The target is an antibiotic biosynthesis monooxygenase from the Terrabacteria group.

Target sequence: MEKFGLIGRLIAVPGKRDELAALLLDAAAAAESFDGCELYAVHVADDDPDGVWVTEVWRDAAAHQASLQLESTKAMIARGRALIAGFGESRKLRTLGGKGLS

Starting antibody Fv: VH: EVQLVQSGAEVKKPGASVKVSCKASGYTFLDHAIHWVRQAPGQGLEWIGGIGPYGGSTKYRQKFQGRVTMTADTSTSTVYMELSSLRSEDTAVYYCARKSYLGSSTGSGLGLGVWGQGTLVTVSS VL: DVQVTQSPSSLSASVGDRVTITCRSSQSLESQLGIILLSWYLHKPGKAPQLLIYEASKRASGVPDRFSGSGSGTDFTLTISSLQPEDFATYYCMQNKDKLFTFGQGTKVEIK

The site spans target strand residues including L6 to I11 and A85 to S90, loop residues such as P14 and D50, and helical residues such as H64, I77 and R81. Binder residues are marked HC (heavy chain) or LC (light chain) and numbered sequentially along each chain. All structures and changes in binding are predictions, not measurements. Each round modifies the template, the best design so far.

## Round 1

Following L to E at HC position 102, the binder is predicted to bind less tightly. The swap puts a negative charge at a hydrophobic CDR-H3 position. Neither the starting design nor this variant docks reliably, so contacts cannot explain the loss.

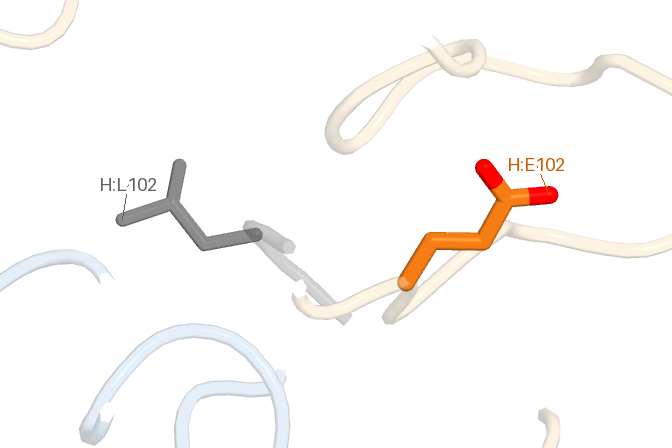
L to E at HC position 102, with the old binder overlaid on the new pose, the old side chain gray, the new one orange and no target residue (blue in close-ups) near enough to draw. The close-ups each come from a single predicted structure, whose polar contacts are dashed; the discussion ignores those that don't recur across predictions.

## Round 2

The binder with G to L at HC position 103 is a weaker predicted hit than the template. Leucine adds bulk and restricts the CDR-H3 backbone, although the binding geometry remains uncertain.

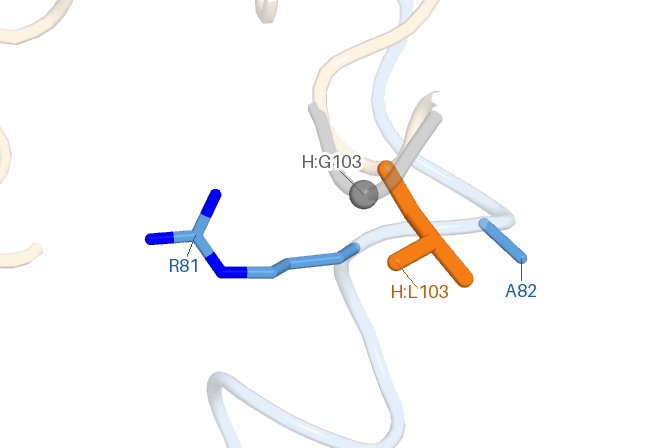
G to L at HC position 103, with target R81 and A82.

## Round 3

The short version for I to E at LC position 35 with D to S at LC position 98: likely worse binding. CDR-L1 gains a carboxylate while CDR-L3 loses one, and no dependable structure shows which matters.

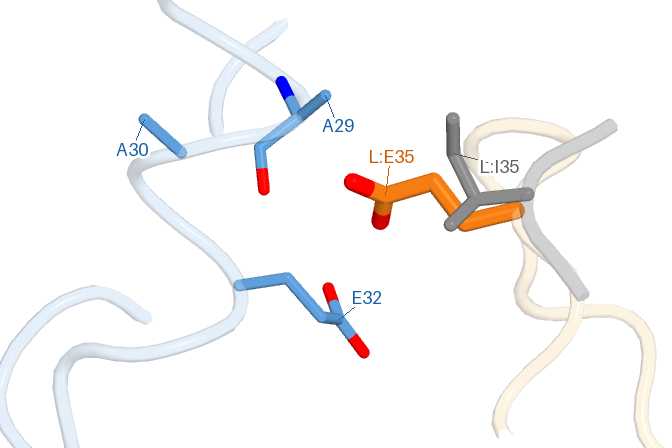
I to E at LC position 35, with target A29, A30 and E32 and the old binder overlaid on the new pose.

## Round 4

Following L to Y at HC position 102 and K to V at LC position 58, binding is expected to weaken. CDR-H3 gains an aromatic ring and CDR-L2 loses a positive charge, with unresolved effects on contacts.

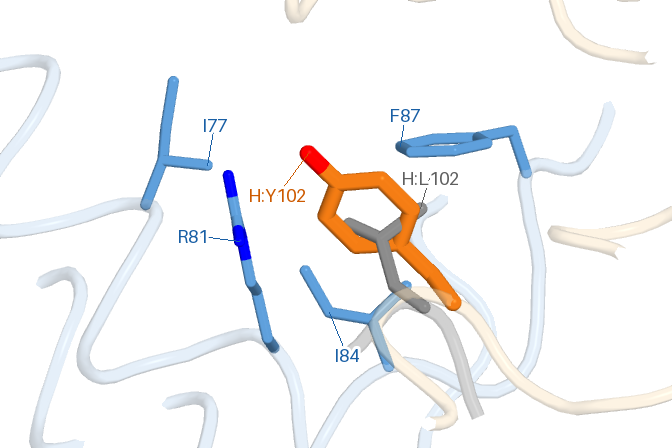
L to Y at HC position 102, with target I77, R81, I84 and F87.

## Round 5

The binder with L to V at HC position 102 and L to F at LC position 37 is a weaker computed hit. Both swaps stay hydrophobic, so shape may matter in CDR-H3 or CDR-L1, but the pose is too uncertain to tell.

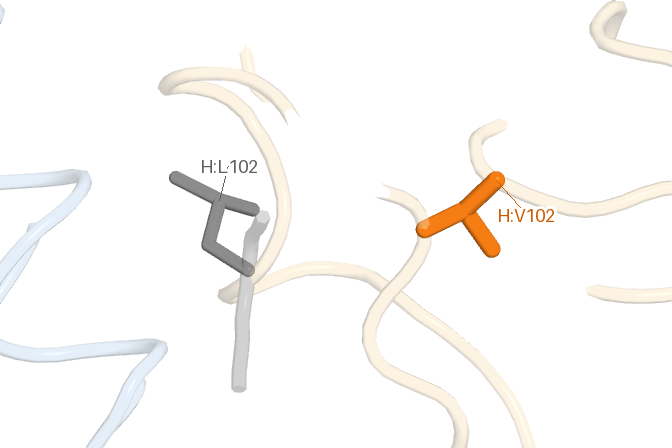
L to V at HC position 102, with the old binder overlaid on the new pose and no target residue in range.

## Round 6

For L to F at LC position 33 with G to E at LC position 34, the prediction is worse binding. CDR-L1 becomes bulkier and more acidic, but its placement on the target is unclear.

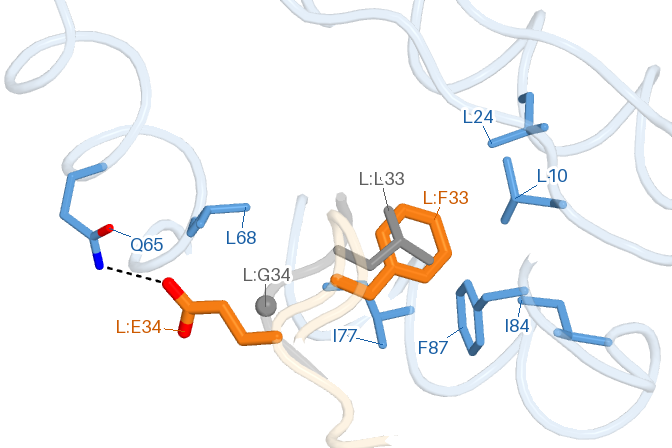
L to F at LC position 33 and G to E at LC position 34, with target residues including L10, L68, I77 and F87.

## Round 7

Following E to Y at LC position 55, the binder is predicted to hold the target less tightly. A neutral ring replaces a CDR-L2 carboxylate, with no trustworthy contacts to compare.

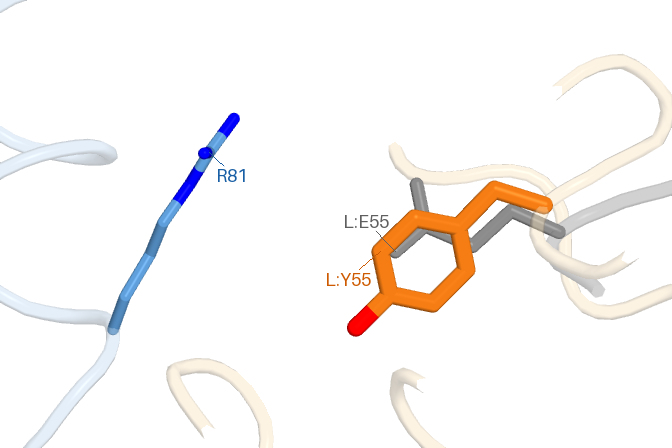
E to Y at LC position 55, with target R81.

## Round 8

The binder with E to N at LC position 55 is a weaker predicted hit. A small amide and a large ring both fall short, which suggests that the negative charge matters, though neither variant docks reliably.

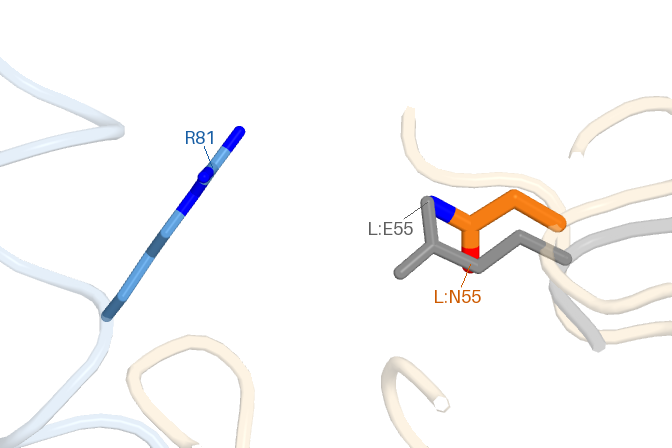
E to N at LC position 55, with target R81.

## Round 9

The short version for L to Q at HC position 102: worse expected binding. Glutamine is neutral, so charge alone probably does not explain round 1. A preference for leucine's hydrophobic shape fits all the variants here, but the poses cannot confirm it.

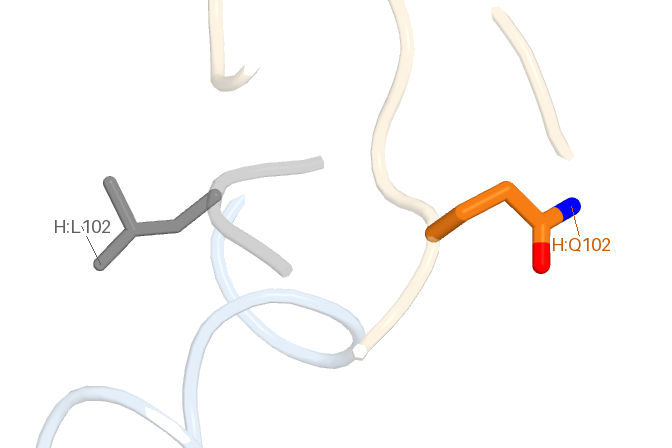
L to Q at HC position 102, with the old binder overlaid on the new pose and no target residue in range.

## Round 10

Following S to F at LC position 31, modelled binding weakens. A large ring may crowd CDR-L1 where serine fits, but the contacts are uncertain. The starting design remains the template.

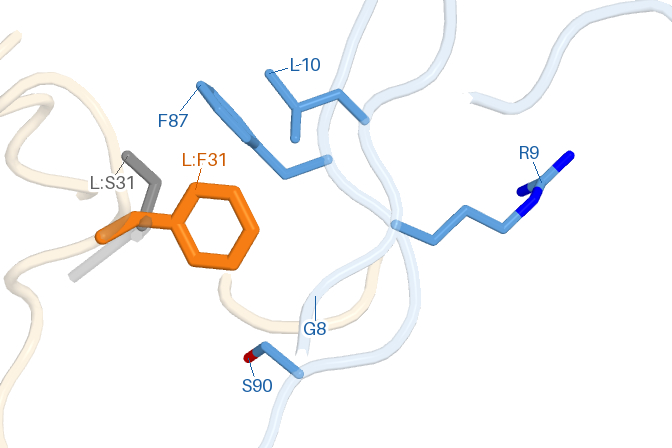
S to F at LC position 31, with target G8, R9, L10, F87 and S90.

## Round 11

The binder with G to L at HC position 52 is a far stronger predicted hit and becomes the template. The complex now has a well-defined pose, yet HC L52 only grazes target P14. That contact seems too slight to explain the gain. Replacing flexible glycine may instead steady CDR-H2 or its packing against neighboring loops.

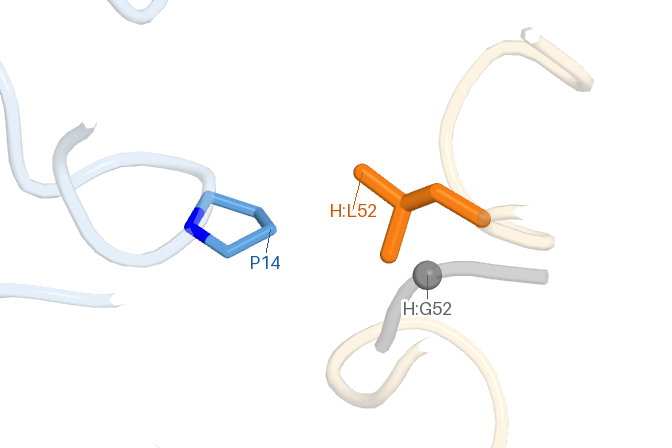
G to L at HC position 52, with target P14.

## Round 12

For Y to V at HC position 54, the prediction is worse binding. Both side chains rest against target P14 from CDR-H2. Aromatic rings pair well with proline, so tyrosine plausibly offers a broader, better-matched surface than valine. The template keeps HC Y54.

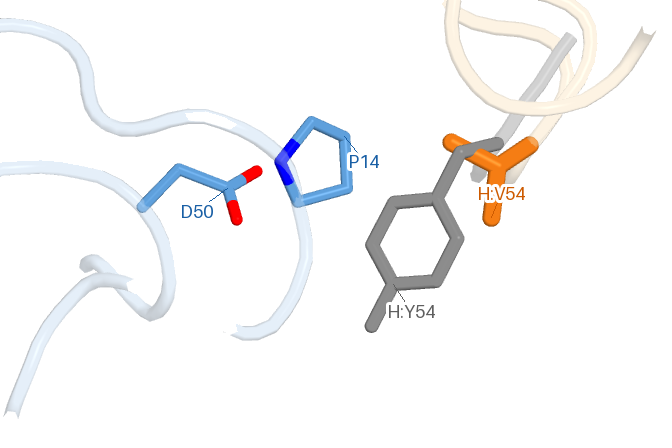
Y to V at HC position 54, with target P14 and D50.

## Round 13

Following G to N at HC position 55 and K to E at LC position 99, the binder is predicted to bind far more tightly. Both swaps enter the template.

In CDR-H2, HC G55 has no lasting contact, whereas HC N55 hydrogen-bonds to target D50. In CDR-L3, LC K99 lies near the similarly positive target R9. LC E99 removes that likely repulsion, retains packing against target I11 and forms a backbone-to-backbone hydrogen bond with target F87.

Elsewhere, HC L110 gains packing against target A85, LC D98 meets target G88, and a backbone hydrogen bond links LC Q32 to target H64. The interface appears to seat more fully, but neither swap can be credited alone.

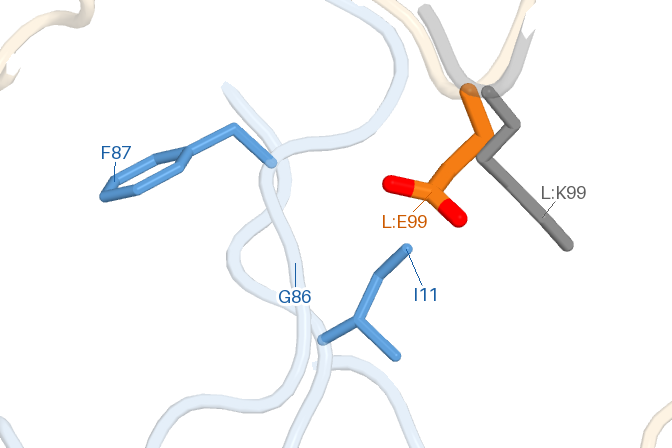
K to E at LC position 99, with target I11, G86 and F87.

## Round 14

The binder with L to N at HC position 110 and G to K at LC position 34 is a far weaker predicted hit. In CDR-H3, HC L110 covers target A85, G86 and F87, a largely nonpolar stretch that the polar asparagine only brushes. LC K34 makes fuller contact with target L68 than glycine does, but nearby LC Q32 loses its packing against target G8 and L10 and its bond to target H64. Lost hydrophobic contact, a displaced CDR-L1 or both could be responsible. Neither swap is kept.

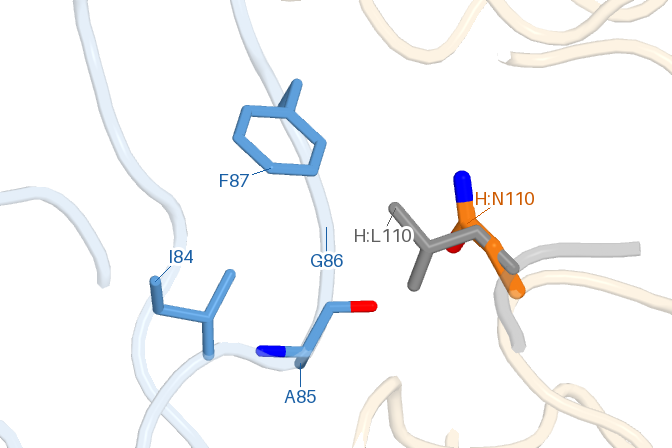
L to N at HC position 110, with target I84, A85, G86 and F87.

## Round 15

The short version for E to Y at LC position 55 with N to Y at LC position 96: worse predicted binding. LC E55 forms a salt bridge with target R81, while tyrosine finds no stable partner. LC position 96, in CDR-L3, only skims target F87 before and after.

Backbone hydrogen bonds from HC L102 to target R81 and from LC Q32 to target H64 also disappear, as does the like-charge pairing of LC K58 with target R81. The lost salt bridge is a plausible cause, consistent with rounds 7 and 8, although this pair does not isolate it. The template stands.

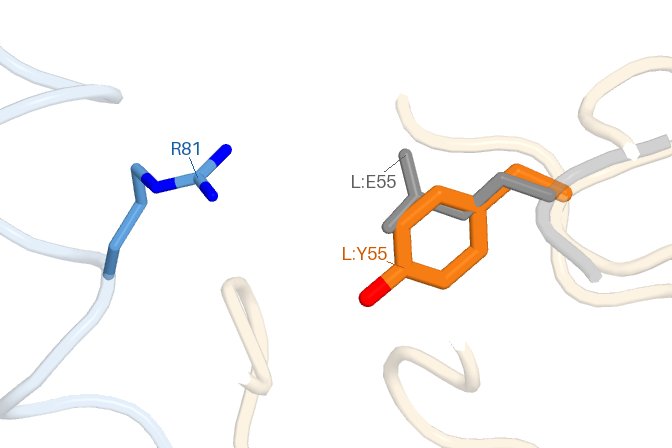
E to Y at LC position 55, with target R81.

## Round 16

Following N to Y at HC position 55 and Y to R at LC position 54, the binder is expected to bind less tightly. HC Y55 trades the hydrogen bond to target D50 for packing against target P49 and D50. In the framework, LC Y54 has no persistent contact, while LC R54 brings a positive charge near target R81. LC Q32 also loses its bond to target H64. Both lost hydrogen bonds and added repulsion may contribute, and neither swap is kept.

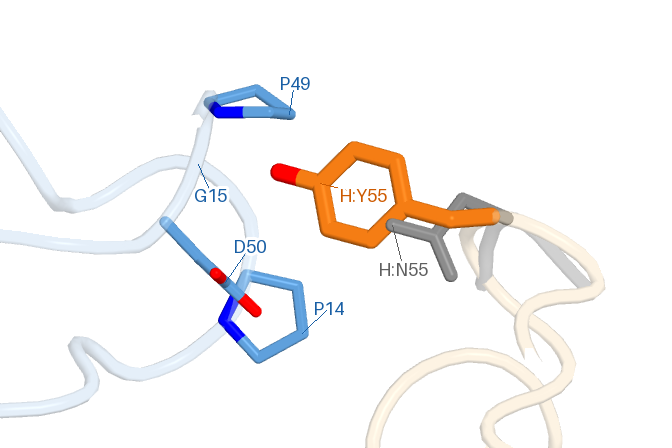
N to Y at HC position 55, with target P14, G15, P49 and D50.

## Best design and target preferences

The round 13 design ranks best, with far better predicted binding than the start. It carries G to L at HC position 52, G to N at HC position 55 and K to E at LC position 99.

Final sequence: VH: EVQLVQSGAEVKKPGASVKVSCKASGYTFLDHAIHWVRQAPGQGLEWIGGILPYNGSTKYRQKFQGRVTMTADTSTSTVYMELSSLRSEDTAVYYCARKSYLGSSTGSGLGLGVWGQGTLVTVSS VL: DVQVTQSPSSLSASVGDRVTITCRSSQSLESQLGIILLSWYLHKPGKAPQLLIYEASKRASGVPDRFSGSGSGTDFTLTISSLQPEDFATYYCMQNKDELFTFGQGTKVEIK

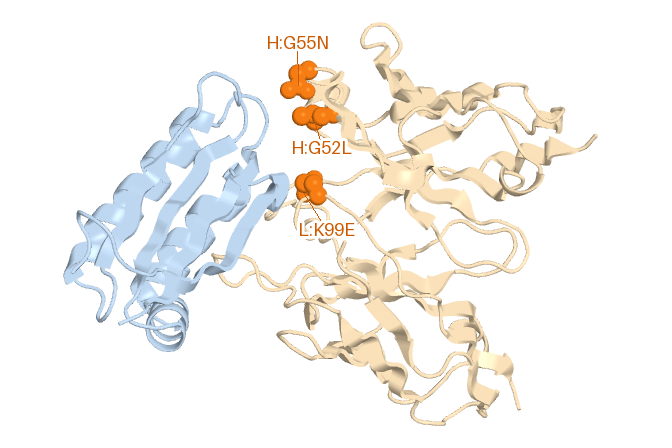
The final complex, with the target pale blue, the binder pale orange and side chains that differ from the start as orange spheres.

The predictions favor a hydrophobic center around target F87, supplied by HC L102 and HC L110 with LC L33, LC I35 and LC L37, beside a small LC S31. At target P14, they favor aliphatic HC L52 and aromatic HC Y54.

Around this center, they favor matched polar groups: HC N55 for target D50, acidic LC E55 for target R81, and glutamate rather than lysine at LC position 99. Backbone hydrogen bonds tie CDR-H3 to target R81 and I84, LC E99 to target F87, and LC Q32 to target H64.

They disfavor polar replacements for the CDR-H3 leucines, bulk at HC position 103 or LC position 31, loss of the charge at LC position 55, and positive side chains facing target R9 or R81. Preferences drawn from paired swaps, including those at HC positions 55 and 110 and LC positions 54 and 99, are less certain.